Student: The target is large ribosomal subunit protein eL31 from Percomorphaceae: MAPTKKGEKKKGRSAINEVVTREYTINVHKRIHGVGFKKRAPRAIKEIRKFAVKEMGTPDVRIDTRLNKAVWSKGVRNVPYRIRVRLSRKRNEDEDSPNKLYTLVTYVPVTTCKGLQTVNVDEN

The starting nanobody, numbered sequentially like the target, is: EVQLVESGGGVVQPGGSLRLSCAASGSMEIFLGLYWYRQAAGIERELIATIIGETHTQYVDSVKGRFTISRDNSENTMYLQMNSLRAEDTGLYYCAAVRIYIYGSITYWGQGTLVTVSS

Folding the sequences together gives this model.
């Protein structure tokens, strides 16, 4: 059972150094328009990474294994049209790293993306 | 491999201005995001400004309205215009850039340029 989430109107962006989690629906189909069929799944992952950099502002973006599997689940050509993701900006536990923050992109399994809006999510 | 080199740091009085530059050794167009970080003595390096793509900018609250990040792809250089400088702005300023690949990303870092704001 997926964690229960509270739907809210989209809030403004948080400060770029804060820990924050938001859920988004990404229109993957639009972002891979024109890409040859043999390259669609890898390109979709690249486009998701670009989306996360833009929305969360951190250069360090990590794709969760379950999201990667969901994008590839129907082979290289049959990429989902829309995918629900959770973007979490988190503190890097390695205190010696120059990147103090990273963004984790995780898969949110839903039966439909219809009507889902960008929302803030409380996460432990 | 692309190298980033900062310049423009120095000593300035409170209320003064400085413009930092971050020159790339190759084409800056390959970078989706460009970043300025600062590190004051005894504290962790913090992200203070971003420019994603050509015009999407974000700032930490302590510098909003005083600092402006920009990029000039024709000169392969990113800038940080710093106005109304304060003592708390003293620190080592680093530029960073991210290039996105299909299977990951690479972040490039400059060496840092020192900014000292003192009266």
């Amino acid at each position: 059972m997926a964690p229960t989430k509270k739907g809210e109107k989209k809030k403004g962006r948080s400060a770029i150094n804060e820990v924050v989690t938001r859920e988004y629906t990404i229109n993957v189909h639009k972002r891979i328009h024109g890409v040859g069929f043999k390259k669609r799944a890898p390109r979709a992952i690249k486009e998701i990474r670009k989306f996360a950099v833009k929305e969360m502002g951190t250069p360090d973006v990590r794709i969760d294994t379950r999201l990667n599997k969901a994008v590839w689940s129907k082979g290289v050509r049959n990429v989902p049209y829309r995918i629900r993701v959770r973007l979490s900006r988190k503190r890097n536990e390695d205190e010696d790293s120059p990147n103090k923050l990273y963004t984790l992109v995780t898969y949110v399994p839903v039966t439909t993306c219809k009507g889902l809006q960008t929302v803030n999510v409380d996460e432990n | 491999e692309v190298q980033l080199v900062e310049s423009g740091g120095g000593v300035v009085q409170p209320g003064g201005s400085l413009r930092l530059s971050c020159a790339a050794s190759g084409s800056m167009e390959i970078f989706l995001g460009l970043y300025w970080y600062r590190q004051a003595a005894g504290i962790e390096r913090e992200l203070i400004a971003t420019i994603i793509g050509e015009t999407h900018t974000q700032y930490v609250d302590s510098v909003k309205g005083r600092f402006t990040i920009s990029r000039d792809n024709s000169e392969n250089t990113m800038y940080l215009q710093m106005n109304s400088l304060r003592a708390e702005d003293t620190g080592l300023y680093y530029c960073a850039a991210v290039r996105i690949y299909i299977y990951g990303s690479i972040t490039y870092w400059g060496q840092g340029t020192l900014v000292t704001v003192s009266s």

All structures and outcomes here are computed predictions, with no experiment behind them.

How does Y103R+S105R in CDR3 fare?

Tutor: It is a predicted loss. Binder Tyr103 and Ser105 only graze target Arg49, and the mutant cannot be placed reliably. Two new positive charges may be repelled by that arginine.

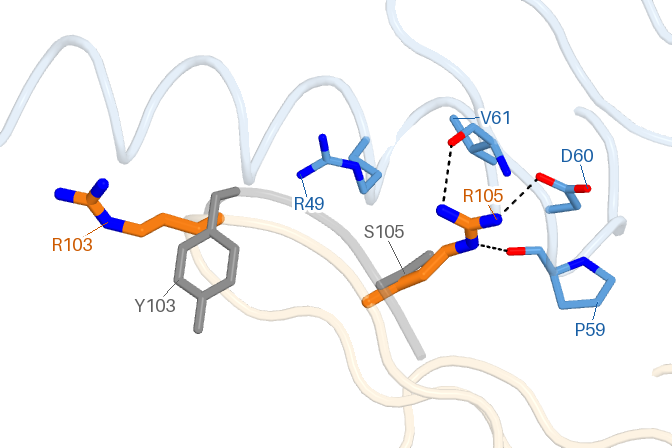
Y103R+S105R is shown near target Arg49 and Pro59, with old side chains gray, new ones orange and target residues blue. Here and below, any dashes link polar atoms that lie close in one sampled model; only those that persist from model to model count as bonds in the text.

Student: What about Y35K+I102L, in CDR1 and CDR3?

Tutor: It is expected to be a far weaker binder. Binder Tyr35 normally rests on target Thr58 and Pro59, and Ile102 on target Pro42 and Lys46. No convincing arrangement remains, and either substitution could be responsible.

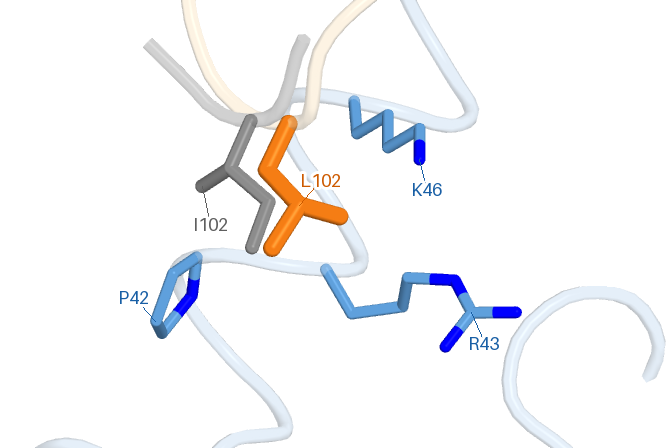
I102L is overlaid on the incumbent's pose beside target Pro42, Arg43 and Lys46.

Student: And Y59A in CDR2?

Tutor: Predicted stability is about unchanged, so the start remains the incumbent. Tyrosine and alanine alike just brush target Ile16, suggesting the ring contributes little.

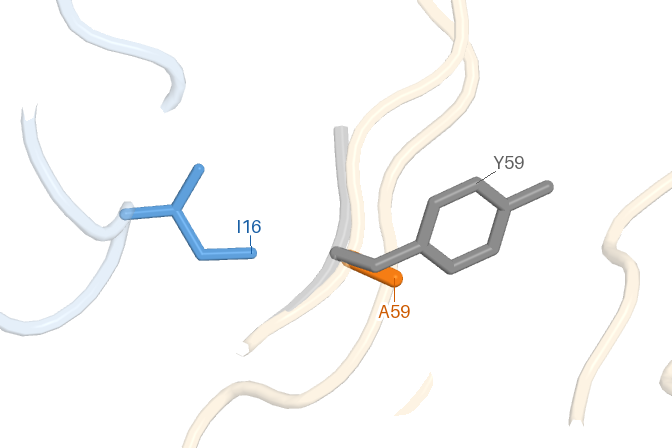
Y59A is shown beside target Ile16.

Student: What does I102P do in CDR3?

Tutor: It is predicted to stabilize the complex and is carried forward. Proline keeps the packing against target Pro42 and Lys46 and adds a backbone hydrogen bond to Arg49 on that helix. Its rigid ring may hold the loop in a suitable shape.

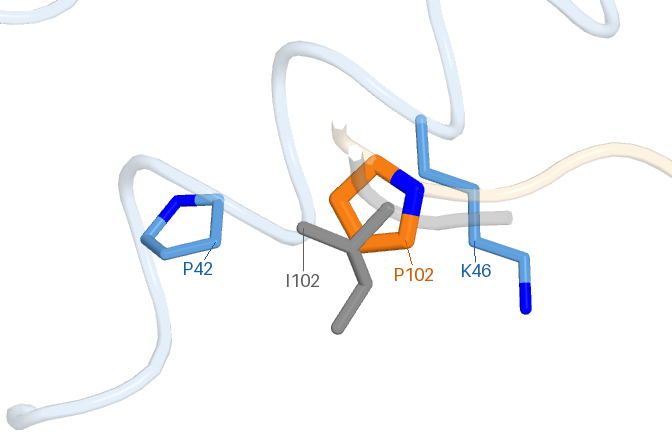
I102P is shown with target Pro42 and Lys46.

Student: How does H56W in CDR2 compare with this new incumbent?

Tutor: It brings a large predicted loss. Binder His56 hydrogen-bonds to target Arg13, whereas tryptophan merely skims target Lys54. Binder Thr107 also loses its packing against target Pro59, so the bulky ring may shift the wider interface.

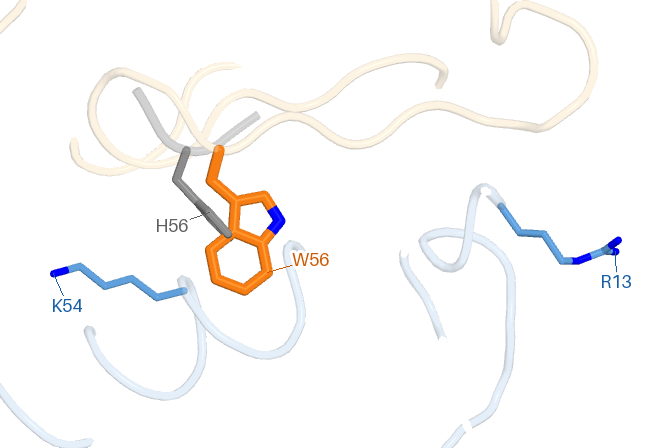
H56W appears with target Arg13 and Lys54.

Student: What happens with L32W+I100Q, in CDR1 and CDR3?

Tutor: The pair is predicted to destabilize the complex greatly, leaving no trustworthy pose. Binder Leu32 lies against target Lys50 and Val53, and Ile100 against target Arg49 and Lys50. Arginine and lysine have long hydrocarbon stems that suit nonpolar partners. Glutamine's polarity or tryptophan's bulk could spoil that fit.

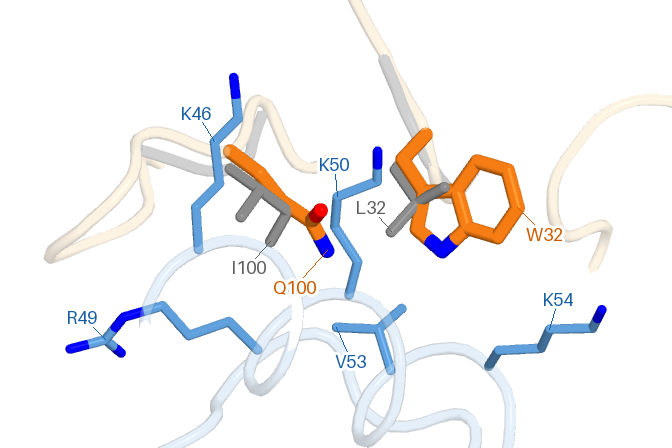
L32W+I100Q is overlaid on the incumbent's pose near target Arg49, Lys50 and Val53.

Student: And I52V+I100N, in CDR2 and CDR3?

Tutor: Expect a much weaker binder, with no settled placement. Valine shortens binder Ile52, which covers target Val53 and Lys54, while asparagine makes binder position 100 polar. Both could erode packing along the helix.

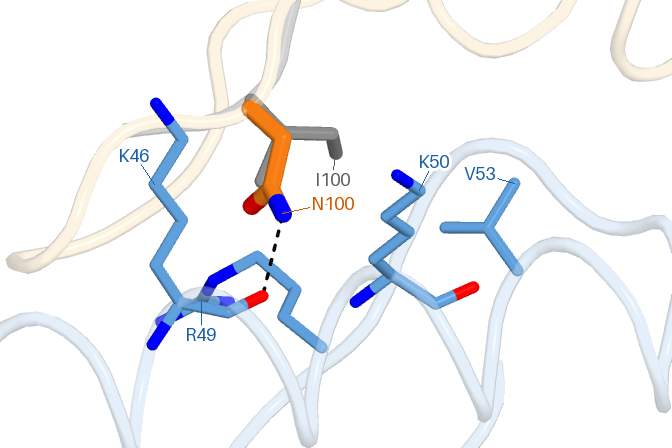
I100N is shown near target Arg49, Lys50 and Val53.

Student: What about I52W+P102D in those same loops?

Tutor: The prediction hardly moves, and the incumbent stays. Binder Trp52 adds target Lys50 to its contacts, but Asp102 gives up proline's close packing and backbone hydrogen bond. Other contacts come and go, so gains and losses may cancel.

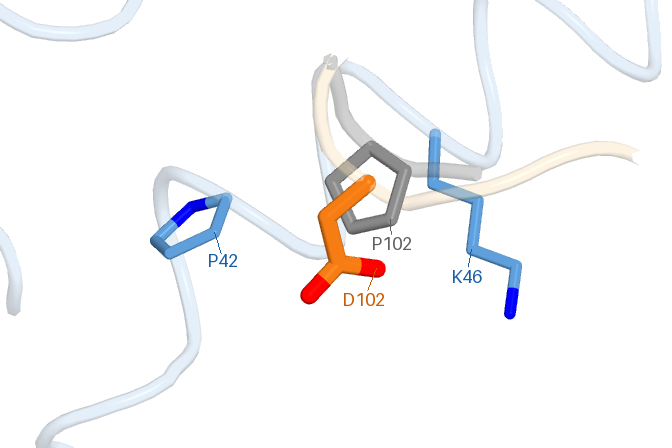
P102D appears beside target Pro42 and Lys46.

Student: Does Y59F in CDR2 change anything?

Tutor: It is predicted to be roughly neutral and is not kept. Phenylalanine lightly touches target Ser14 as well as Ile16, and binder His56 gains contact with target Lys54. The tyrosine hydroxyl seems dispensable.

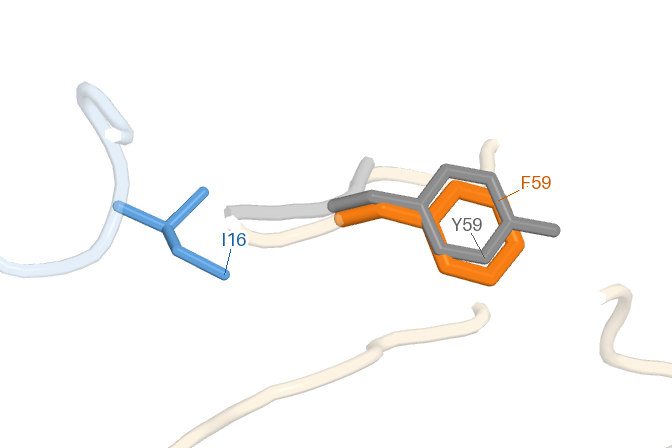
Y59F is shown next to target Ile16.

Student: How about I100R+T107V in CDR3?

Tutor: That is a large predicted loss, with no dependable pose. Arginine replaces an isoleucine lying against target Arg49 and Lys50, so charge repulsion is plausible. However, binder Thr107, which meets target Pro59, changes too, and the effects cannot be separated.

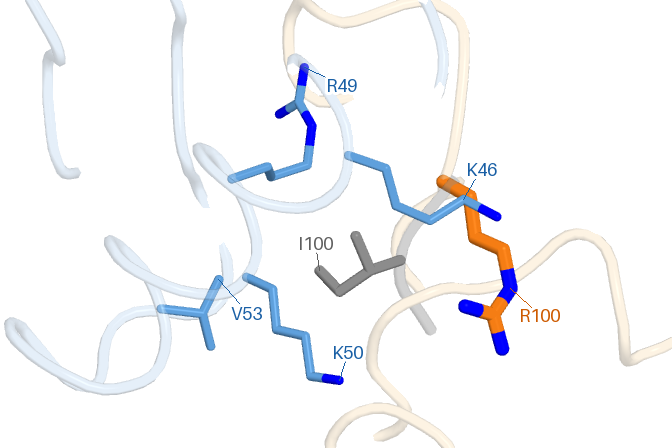
I100R is shown among target Lys46, Arg49 and Lys50.

Student: What does Y59A do now that the binder has Pro102?

Tutor: Predicted binding stays about level, so tyrosine remains. Contact with target Ile16 is marginal either way. Binder Tyr35 gains a hydrogen bond to the backbone of target Gly57, while binder Leu47 loses its backbone bond to target Asn17.

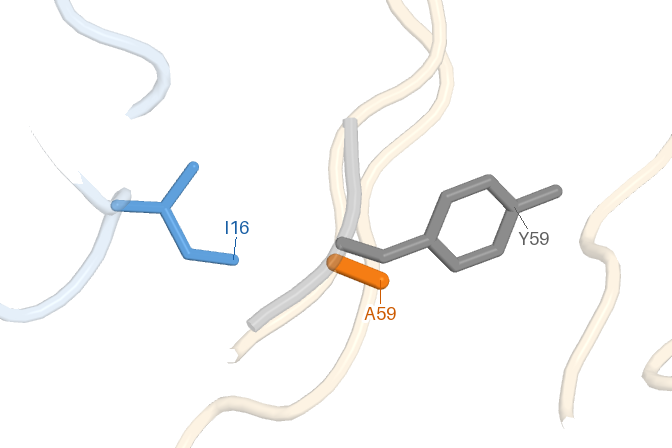
Y59A appears with target Ile16.

Student: And Y35M+I52E, in CDR1 and CDR2?

Tutor: This mutant is expected to bind far more weakly, and its placement is uncertain. It removes the aromatic ring from target Thr58 and Pro59 and puts a charge where isoleucine meets target Val53 and Lys54. Either could cost nonpolar packing.

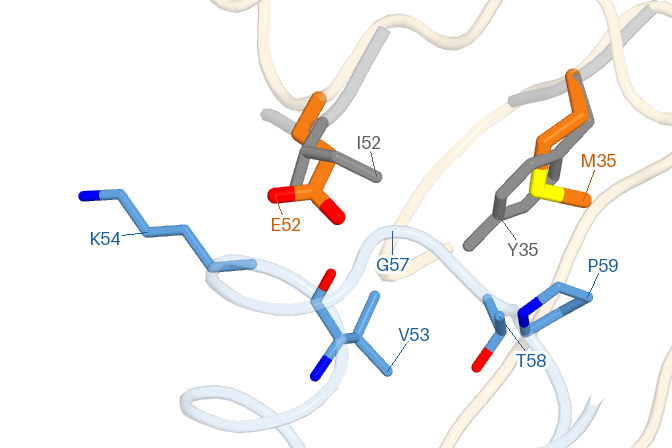
Y35M+I52E is overlaid on the incumbent's pose near target Val53, Lys54, Thr58 and Pro59.

Student: What about Y35E alone?

Tutor: It is predicted to destabilize the complex severely, with no reliable pose. Aromatic rings stack well on proline, and glutamate probably cannot replace that contact with target Pro59. The same reasoning fits the mutants carrying lysine or methionine here.

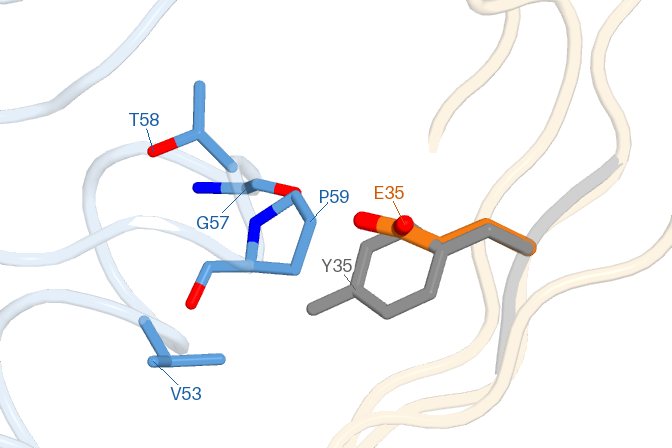
Y35E is overlaid on the incumbent's pose beside target Gly57, Thr58 and Pro59.

Student: How does I100V+S105N in CDR3 do?

Tutor: A large predicted gain makes it the incumbent. Binder Val100 preserves the packing against target Arg49 and Lys50 with a smaller nonpolar side chain. Where binder Ser105 only brushes target Pro59 and Val61, Asn105 hydrogen-bonds to the Pro59 backbone. The amide's longer reach may help, though neither substitution is tested alone.

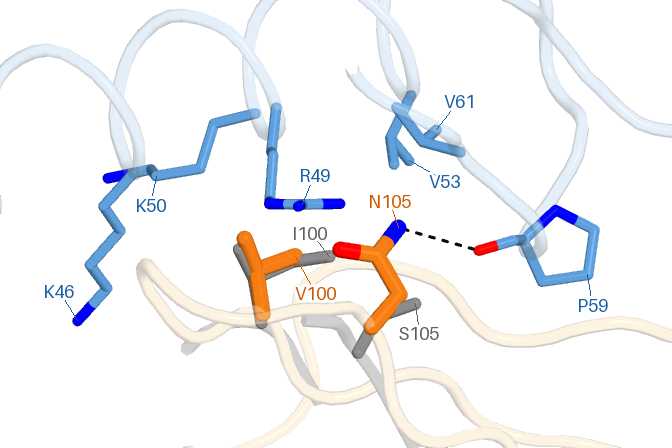
I100V+S105N is shown with target Arg49, Lys50, Pro59 and Val61.

Student: And Y101G in the same loop?

Tutor: It is expected to be a weaker binder, so Tyr101 stays. Glycine retains the backbone hydrogen bond to target Arg49, but binder Pro102 loses its own, and binder Ile52 loses its packing with target Val53. Glycine may loosen the loop, outweighing new contacts between binder Tyr35 and target Gly57.

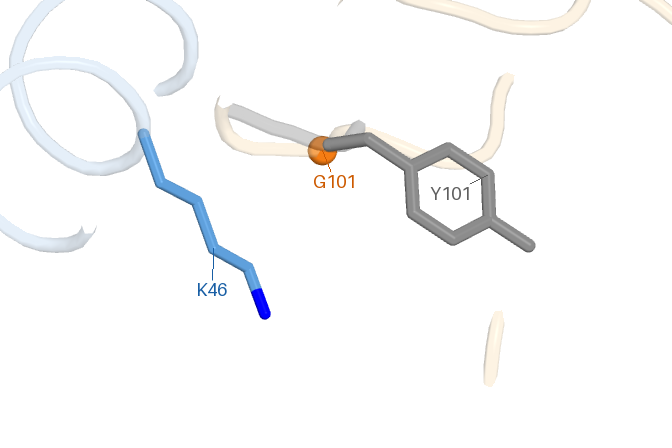
Y101G is shown near target Lys46.

Student: What comes of L32Y+T107I, in CDR1 and CDR3?

Tutor: The pair is predicted to stabilize the complex and is kept. Binder Tyr32 covers target Lys50 and Val53 as leucine does, while Ile107 reaches target Asp60 in addition to Pro59. Binder His56 also settles against target Lys54. Broader packing may explain the gain, but each substitution's share is unknown.

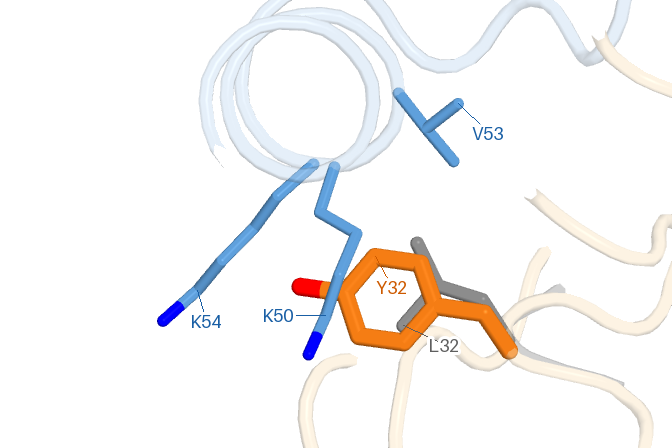
L32Y appears with target Lys50, Val53 and Lys54.

Student: Which design ranks highest overall?

Tutor: The one carrying L32Y+I100V+I102P+S105N+T107I, which has a confidently modelled interface and is expected to be a far stronger binder than the start: EVQLVESGGGVVQPGGSLRLSCAASGSMEIFYGLYWYRQAAGIERELIATIIGETHTQYVDSVKGRFTISRDNSENTMYLQMNSLRAEDTGLYYCAAVRVYPYGNIIYWGQGTLVTVSS

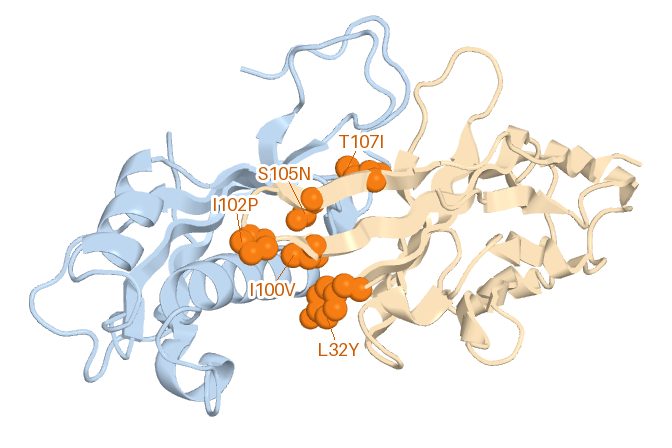
The whole final complex shows the target pale blue, the binder pale orange and side chains differing from the start as orange spheres.

Student: So what does this target want from a binder?

Tutor: The predictions favor uncharged side chains along the target helix from Pro42 to Lys54. On the binder, that means leucine or tyrosine at 32, a hydrophobic residue such as isoleucine at 52, a compact branched one at 100, and proline at 102, with the CDR3 backbone bonding to target Arg49.

Around target Pro59, they favor the binder's aromatic Tyr35, nonpolar Val98 and Ile107, and a hydrogen-bonding Asn105. The binder framework adds contacts that no substitution probes: Glu44 forms a salt bridge with target Arg91, Leu47 meets target Ile16, and Trp109 meets target Pro98.

Binder position 59 tolerates alanine or phenylalanine. The predictions disfavor glutamate at 35, tryptophan at 56 and glycine at 101. On the less certain evidence of paired substitutions, they also disfavor polar residues at 100 and added arginines near target Arg49.